# A nanobody against a maltodextrin transporter subunit: reading the interface

A protein surface that mixes charges, polar groups and oily side chains poses a difficult chemical problem. A binder must cover the oily parts while giving each polar group it buries a partner to replace the water it displaces. Here that surface belonged to the maltodextrin ABC transporter ATP-binding protein from Mycoplasmatota, and the binder was a nanobody. All structures and binding effects described here were computed, not measured.

Target sequence: MKLGDKIILINEGRIIQHSSPQELYEKPLNLFAAKFIGYPEINLIKQDQNYSYYIRHNKIKIDEKSLKPNAIVVNKKHLGENINYTLEFNNFKINLLSKNNYEISSKLHISFDDKDILKYNQKGELVS

Starting nanobody: EVQLVESGGGLVQAGGSLRLSCVASGINVEFTQLAWYRQPPGNERDWVATIDLDNTEYADSVKGRFTVSRDNAKNTLYLQMNSLEPEDTATYYCWDNDRKIWGQGTLVTVSS

Folding the sequences together gives this model.
């Protein structure tokens, strides 16, 4: 048994997930776990009456040469080898790390694979 | 493999209406930036409309007359075209902006 193979995440005295660090990052079973684990924080990209939809920053694809860009760089902060960008995408702010240099006010196209989108119900439970 | 298949084109009188469909496979239309382009005879492709999640945008020439929408259950993008003018005569193409993939096109002819 290797030390650190599994992590127990506890919130308000209850175990909410007991899994490997990779599984906890990639498939957080509740929204608290999703927001607590990882940097930058998991990004909200859509919300309706029943569901909220999230994606990890490293699953967001960027295209600088899109015919119709859908995001604007509104802030950047250097973090050593990476830059933490804040993008405005629809009515949401998206944070992602990149080594590429983008200027504030530049337009980018971001896109998502359906398999990388995490869907949570109103109780904060992972549904897909 | 991603495929986009347009249908619904045809001959219509000026002032009439048509609804174009673009049935997608290999993508999820709900989370894909999709667009309609048109190519008038002998001309280049022109942007018509874009849908990205819940946001829509339109070219000035079609604003108020055309509506882009989708049906997630049928994985289908639509273009409702009202108050058609002869200038709207073109081959209409569905475009996946995320993956840079064109459909085959559907011809719309508006007669005066």
């Amino acid at each position: 048994m290797k030390l650190g193979d599994k992590i127990i995440l506890i919130n308000e005295g209850r175990i909410i997930q007991h899994s490997s660090p990779q599984e906890l990052y990639e498939k957080p079973l509740n929204l608290f776990a999703a927001k607590f684990i990882g940097y930058p924080e998991i990004n909200l990209i859509k919300q309706d009456q029943n569901y909220s939809y999230y994606i990890r920053h490293n699953k967001i694809k960027i295209d600088e040469k899109s015919l119709k860009p859908n995001a604007i760089v509104v802030n950047k902060k250097h973090l050593g080898e990476n830059i933490n960008y804040t993008l405005e995408f629809n009515n949401f702010k998206i944070n992602l790390l990149s080594k590429n240099n983008y200027e504030i006010s530049s337009k980018l196209h971001i896109s998502f694979d359906d398999k990388d989108i995490l869907k949570y119900n109103q109780k904060g439970e992972l549904v897909s | 493999e991603v495929q986009l298949v347009e249908s619904g084109g045809g001959l219509v009188q000026a002032g009439g209406s048509l609804r174009l469909s673009c049935v997608a496979s290999g993508i999820n239309v709900e989370f894909t930036q999709l667009a309609w382009y048109r190519q008038p005879p002998g001309n280049e492709r022109d942007w018509v409309a874009t849908i990205d999640l819940d946001n829509t945008e339109y070219a000035d020439s079609v604003k108020g007359r055309f509506t882009v929408s989708r049906d997630n259950a049928k994985n289908t993008l639509y273009l409702q075209m009202n108050s058609l003018e002869p200038e709207d005569t073109a081959t209409y193409y569905c475009w996946d902006n995320d993956r840079k993939i064109w459909g085959q096109g559907t011809l719309v002819t508006v007669s005066s």

Residues are numbered sequentially along each chain, without an antibody numbering scheme. Each variant carried one mutation in the nanobody and was compared with the incumbent, the best design up to that point.

## CDR2 and the surface around target F89

My read on L to G at position 53 was a large loss in predicted affinity. In CDR2, the binder's leucine had rested against the target's F89, and with glycine the complex could not be modelled reliably. Glycine removes the side chain and loosens the backbone, either of which could have undermined this hydrophobic contact.

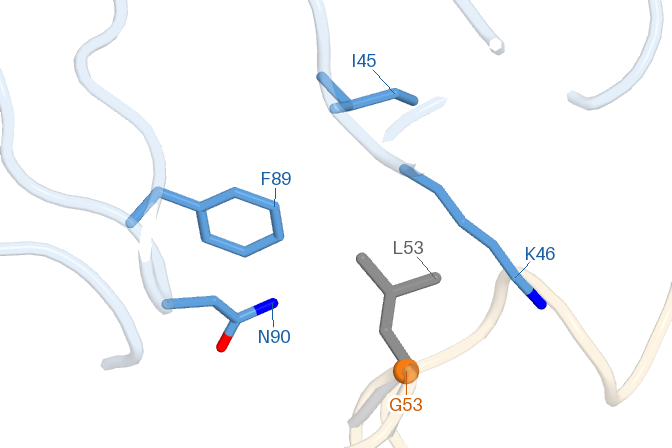
L to G at position 53, overlaid on the earlier design's pose, with the old side chain gray, the new residue orange and target I45, K46, F89 and N90 blue. Each close-up shows one of several predicted models, with close polar atoms joined by dashes; a bond that most other predictions lack is treated as absent in the text.

What D to S did at neighboring position 52 was reduce predicted binding. The aspartate had hydrogen-bonded to target N70, whereas serine bonded through the backbone to target N90. The binder's Q33 picked up N70 and its N97 engaged target H109, but these additions apparently did not replace a carboxylate facing the N70 amide.

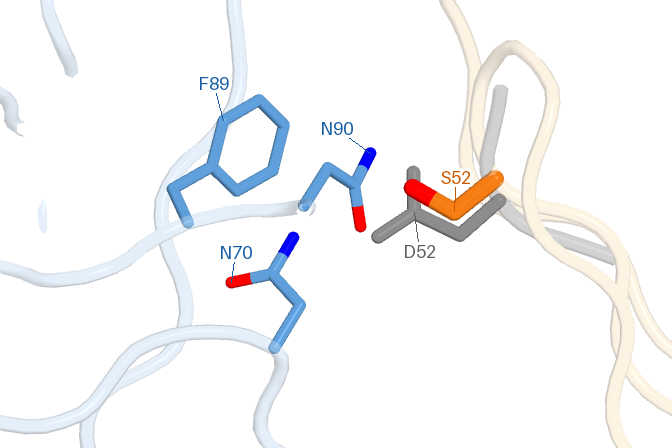
D to S at position 52, beside target N70, F89 and N90.

Under D to E at position 52, computed affinity moved upward. Glutamate kept the hydrogen bond to target N70 and also lay against N70 and F89, while the binder's F31 gained contact with target I45 and K46. The extra methylene probably let the same acidic group do its job while covering more surface. This variant became the incumbent.

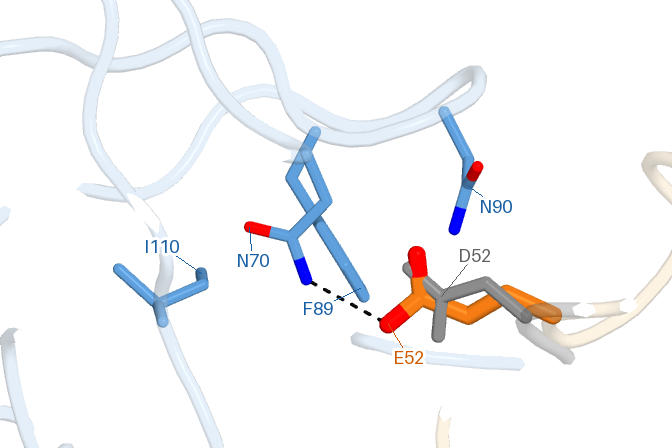
D to E at position 52, beside target N70, F89, N90 and I110.

L to F at position 53 left the binder holding the target about as tightly in the prediction. Leucine by now touched target K46 and F89, and phenylalanine kept these and added N90. However, binder E52 lost its contact with F89, and binder N28 switched to a backbone hydrogen bond with target D114. The ring seemed to redistribute contact without a net benefit, and leucine stayed.

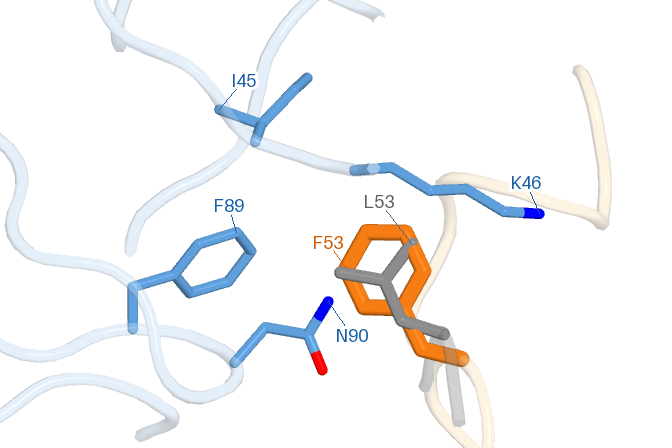
L to F at position 53, beside target I45, K46, F89 and N90.

## CDR3, Q33 and the strand bearing target H109

For D to S at position 98, my read was a steep fall in predicted affinity. This CDR3 aspartate had hydrogen-bonded to target H109 while leaning on S111. Serine preserved the hydrogen bond but no longer reached S111, which suggested that bonding to the histidine was insufficient without the contact farther along the strand.

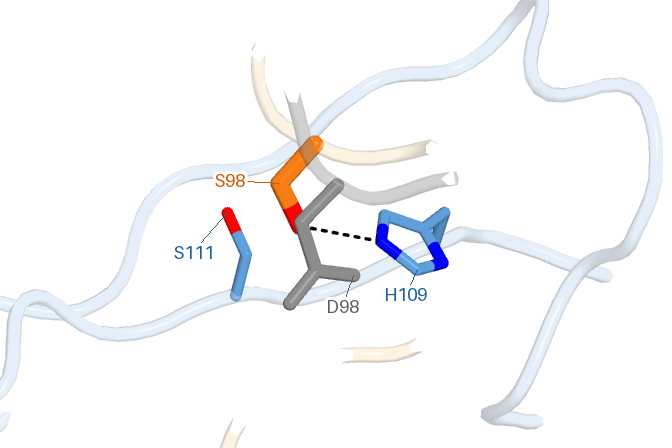
D to S at position 98, beside target H109 and S111.

What R to S at position 99 did was sharply reduce predicted binding. The arginine had only grazed target F112 and D113, yet its replacement left no trustworthy model of the complex. So slight a contact did not explain the result, although a positive charge near D113 may have mattered.

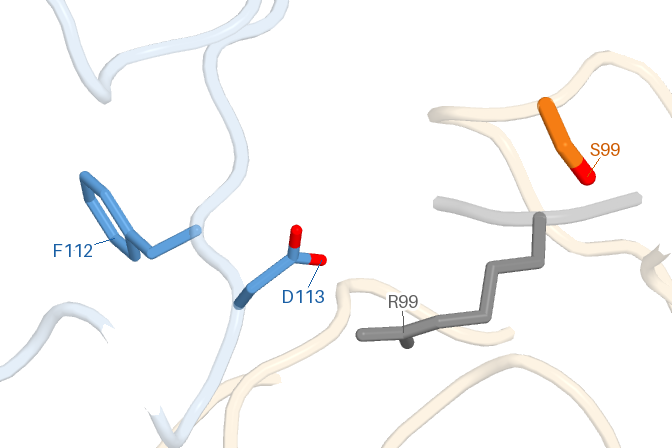
R to S at position 99, beside target F112 and D113.

Under Q to D at position 33, expected affinity dropped a long way. This CDR1 glutamine had hydrogen-bonded to the backbone of target K68 and rested against H109, and the variant had no dependable binding arrangement. Aspartate is shorter and cannot normally donate a hydrogen bond, so it may have brought a poorly partnered charge into the interface.

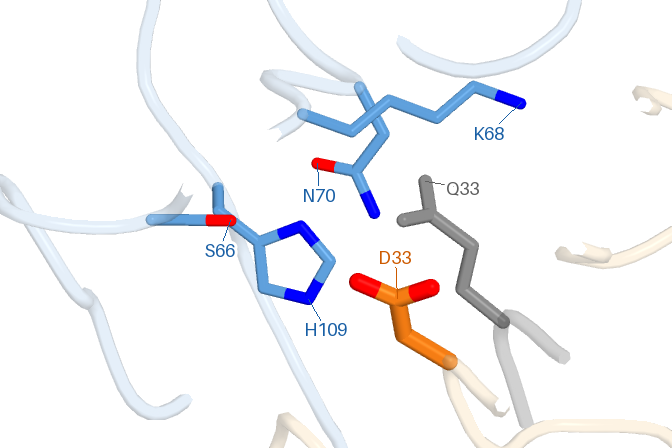
Q to D at position 33, beside target S66, K68, N70 and H109.

N to G at position 97 probably left the binder gripping the target more tightly, according to the prediction. The asparagine's hydrogen bond to target S66 gave way to one between the glycine backbone and target H109. Binder K100 also bonded to the backbone of target K65, and W102 met target L67, although binder F31 lost I45 and K46. Glycine may have allowed CDR3 to settle more comfortably, and this variant became the incumbent.

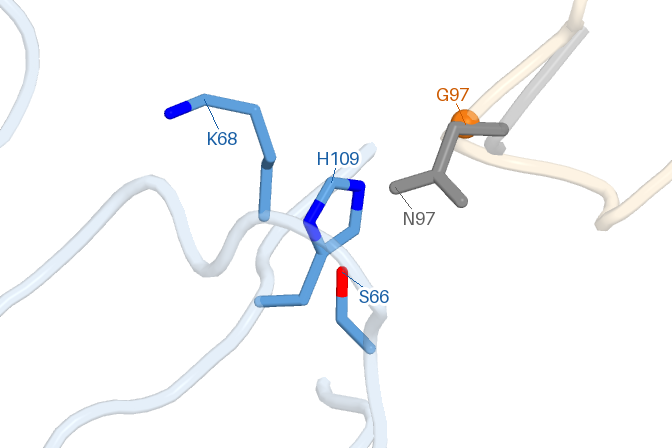
N to G at position 97, beside target S66, K68 and H109.

I read D to Y at position 98 as a gain in predicted affinity. Tyrosine gave up the aspartate's hydrogen bond to target H109 but spread across H109, S111 and F112. Binder Q33 now hydrogen-bonded to H109 instead of simply touching it, while binder F31 and W95 gained contact with target D114 and K68, respectively. A broad ring plausibly suited this stretch because it covered more surface while a neighbor satisfied the histidine. The incumbent now carried E52, G97 and Y98.

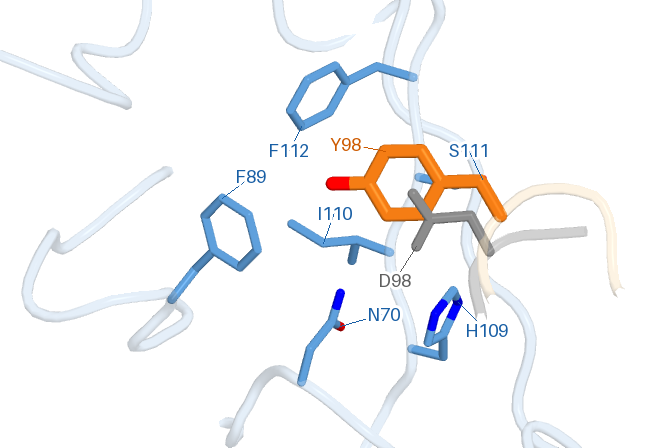
D to Y at position 98, beside target N70, F89, H109, I110, S111 and F112.

## The CDR2 edge at target N90

What N to H at position 55 did was leave predicted binding much as it was. Histidine stayed against target N90 but lacked the asparagine's hydrogen bond to it. Binder L53 gained target I45, while the salt bridge from binder E30 to target K46 and the contact from E52 to N90 disappeared. These exchanges apparently balanced, and asparagine was retained.

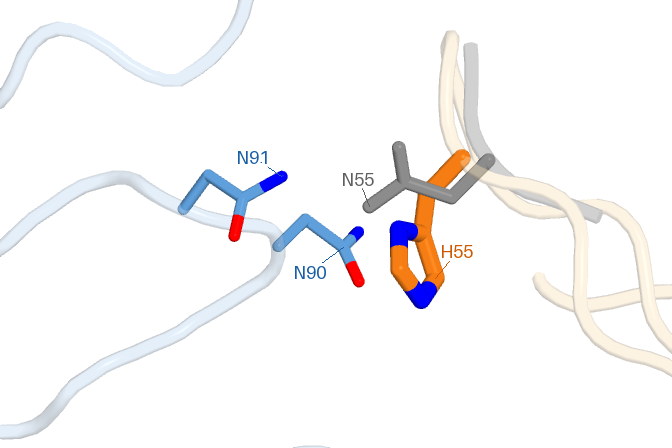
N to H at position 55, beside target N90 and N91.

## CDR1, CDR3 and the loop bearing target D113 and D114

Under F to V at position 31, computed affinity fell heavily. The CDR1 phenylalanine had lain against target Y53, D114 and I117, and the smaller valine lost Y53. Binder E30 also lost its salt bridge to target K46 and came near the like-charged target D48. The ring probably both filled this patch and helped position the surrounding loop.

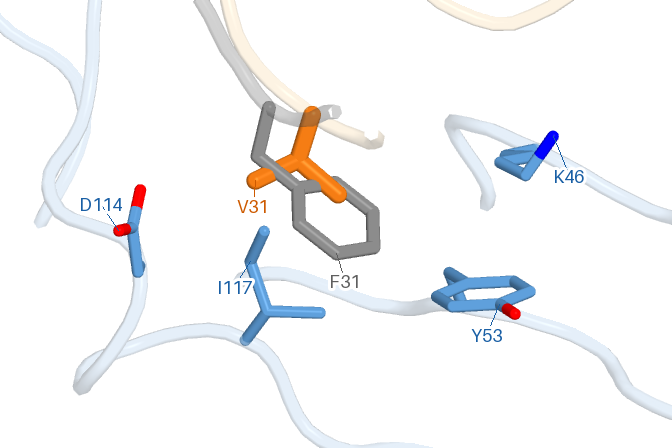
F to V at position 31, beside target K46, Y53, D114 and I117.

R to F at position 99 left the binder with a far weaker predicted hold. In this incumbent the arginine formed a salt bridge with target D113, and with phenylalanine no convincing complex emerged. Bulk alone evidently could not stand in for a flexible, positively charged side chain.

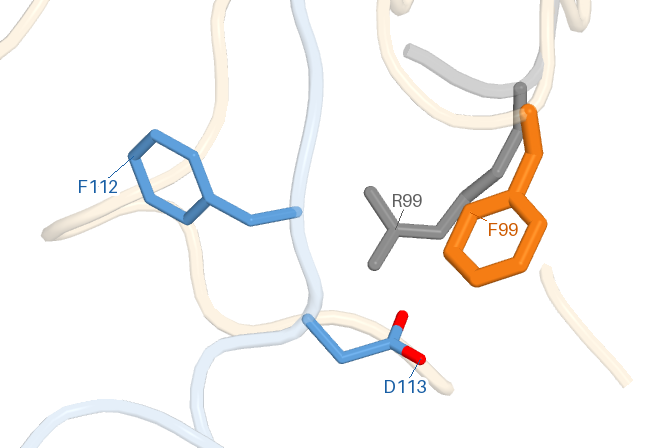
R to F at position 99, overlaid on the earlier design's pose beside target F112 and D113.

My read on R to T at position 99 was a major loss in predicted affinity. Threonine could not reproduce the salt bridge to target D113, and the binder's placement became uncertain. Small polar residues and an aromatic one had now all fared badly here, pointing to arginine's combination of charge and reach.

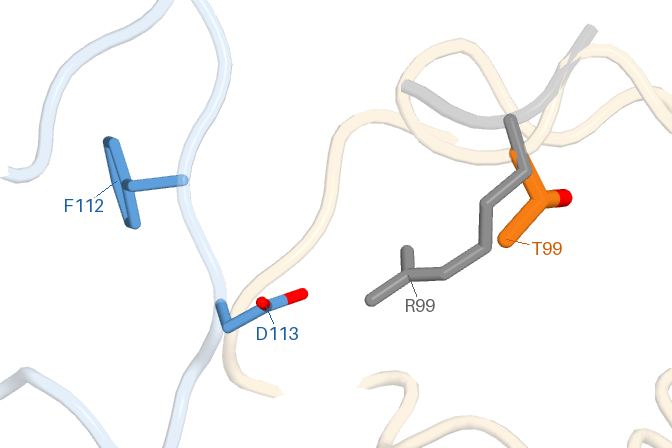
R to T at position 99, overlaid on the earlier design's pose beside target F112 and D113.

## CDR2 at target N70 and F89

What E to Y at position 52 did was greatly weaken predicted binding. Glutamate had hydrogen-bonded to target N70 and touched N70, F89 and N90, whereas tyrosine lay against F89 and F112. Binder Q33 lost its bond to the backbone of target K68, and binder D54 lost contact with target K46. Despite some new contacts elsewhere, the ring seemed to have disrupted a polar network that the acid supported.

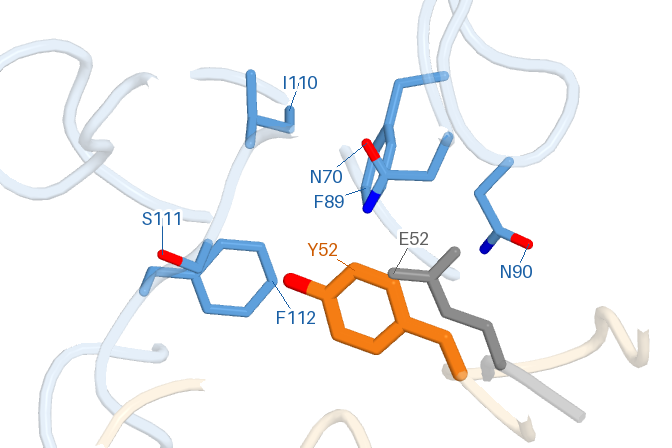
E to Y at position 52, beside target N70, F89, N90, I110, S111 and F112.

Under L to N at position 53, expected affinity moved far downward. The leucine had been seated against target F89, and the variant could not be placed with confidence. Asparagine is close to leucine in size, so its polarity was the likelier problem, since an amide is costly to strip of water beside a hydrophobic ring.

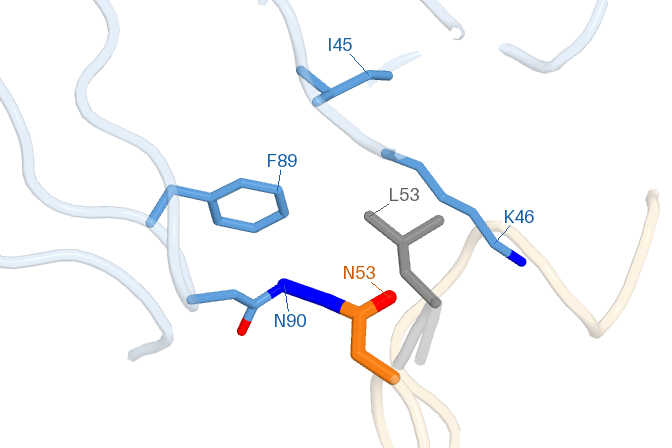
L to N at position 53, beside target I45, K46, F89 and N90.

L to Q at position 53 left the binder attached much less tightly in the prediction. The longer amide also yielded no reliable complex in place of leucine's contact with target F89. With phenylalanine tolerated and glycine, asparagine and glutamine all disfavored, the position appeared to need a substantial hydrophobic side chain.

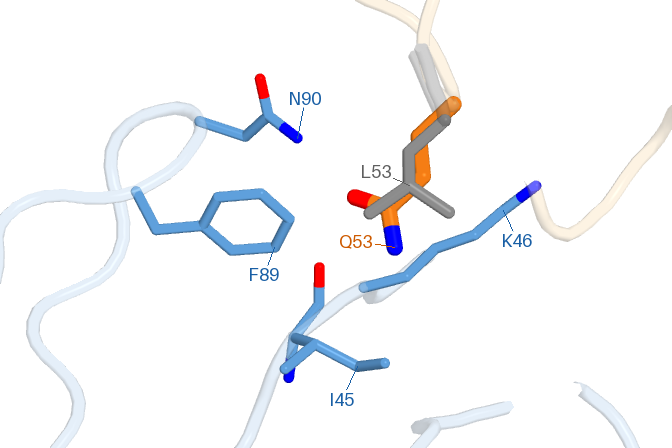
L to Q at position 53, overlaid on the earlier design's pose beside target I45, K46, F89 and N90.

## The patch around target Y53 and I117

I read F to Y at position 31 as a severe loss in predicted affinity. Phenylalanine had fitted against target Y53, D114 and I117, but adding a hydroxyl left the binding arrangement unresolved. The hydroxyl may have lacked room or a partner. Together with the valine result, this suggested a patch selective for both size and nonpolar character.

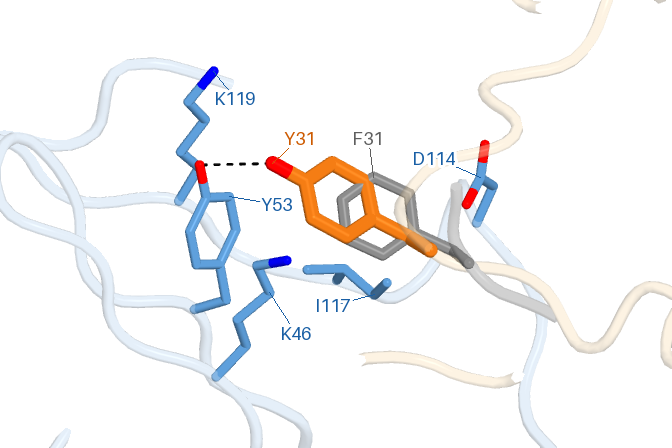
F to Y at position 31, beside target K46, Y53, D114, I117 and K119.

## The surface between target N70 and F112

What E to K at position 52 did was cut predicted binding drastically. Glutamate's hydrogen bond to target N70 and its contacts with F89 and N90 gave way to a complex too uncertain to interpret. Lysine offers length but reverses the charge and cannot accept a hydrogen bond, which supported the idea that reach helped here when it delivered a carboxylate.

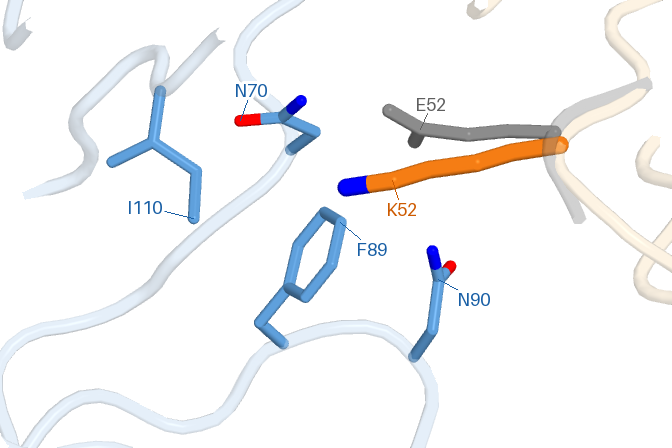
E to K at position 52, overlaid on the earlier design's pose beside target N70, F89, N90 and I110.

Under Y to M at position 98, modelled affinity sank markedly. Methionine kept tyrosine's contacts with target S111 and F112 but lost H109. The binder also lost the hydrogen bond from N28 to target D114, along with contacts from E52 to target N90 and D54 to target K46. Serine had missed S111 and methionine missed H109, so this position seemed to need a side chain engaging both, as aspartate and tyrosine did.

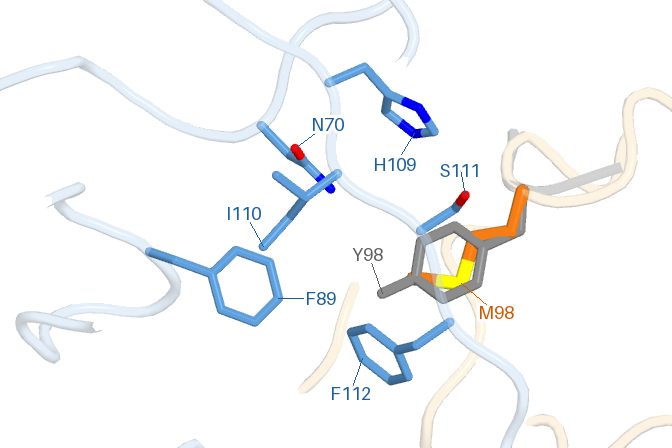
Y to M at position 98, beside target N70, F89, H109, I110, S111 and F112.

## The whole interface

The best design carried D to E at position 52, N to G at position 97 and D to Y at position 98. Its predicted binding was far better than that of the starting nanobody, and its interface was modelled with confidence.

Final nanobody: EVQLVESGGGLVQAGGSLRLSCVASGINVEFTQLAWYRQPPGNERDWVATIELDNTEYADSVKGRFTVSRDNAKNTLYLQMNSLEPEDTATYYCWDGYRKIWGQGTLVTVSS

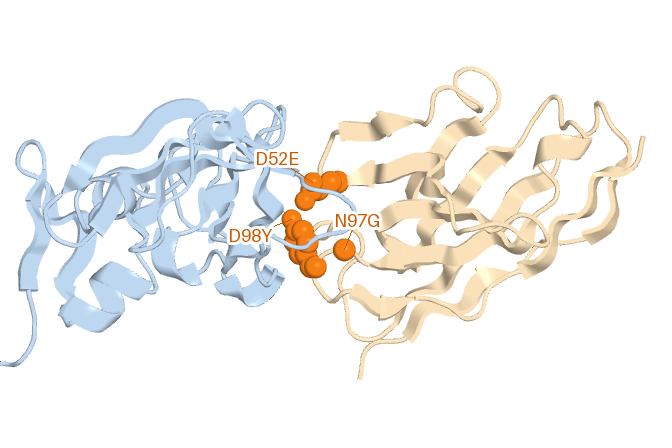
The whole final complex, with the target pale blue, the binder pale orange and the side chains that differ from the start shown as orange spheres.

The predictions favored closely fitted nonpolar contacts interleaved with specific polar ones. Binder position 31 did best with phenylalanine against target Y53 and I117, and position 53 with leucine or phenylalanine against target F89. Position 52 favored glutamate reaching target N70, and position 33 favored glutamine bonding to target H109 and the K68 backbone. In CDR3, the preferred combination was glycine at 97, tyrosine at 98 spanning target H109 to F112, and arginine at 99 facing target D113.

Position 55 accepted either asparagine or histidine. The final model also had salt bridges from binder E30 and D54 to target K46, E57 to target K68, and K100 to target D63, though those binder positions were never varied.

The predictions argued against shrinking or hydroxylating the ring at 31, shortening 33 to an acid, and placing glycine or an amide at 53. They also disfavored giving up the acid at 52, the arginine at 99, or contact with either target H109 or S111 at 98.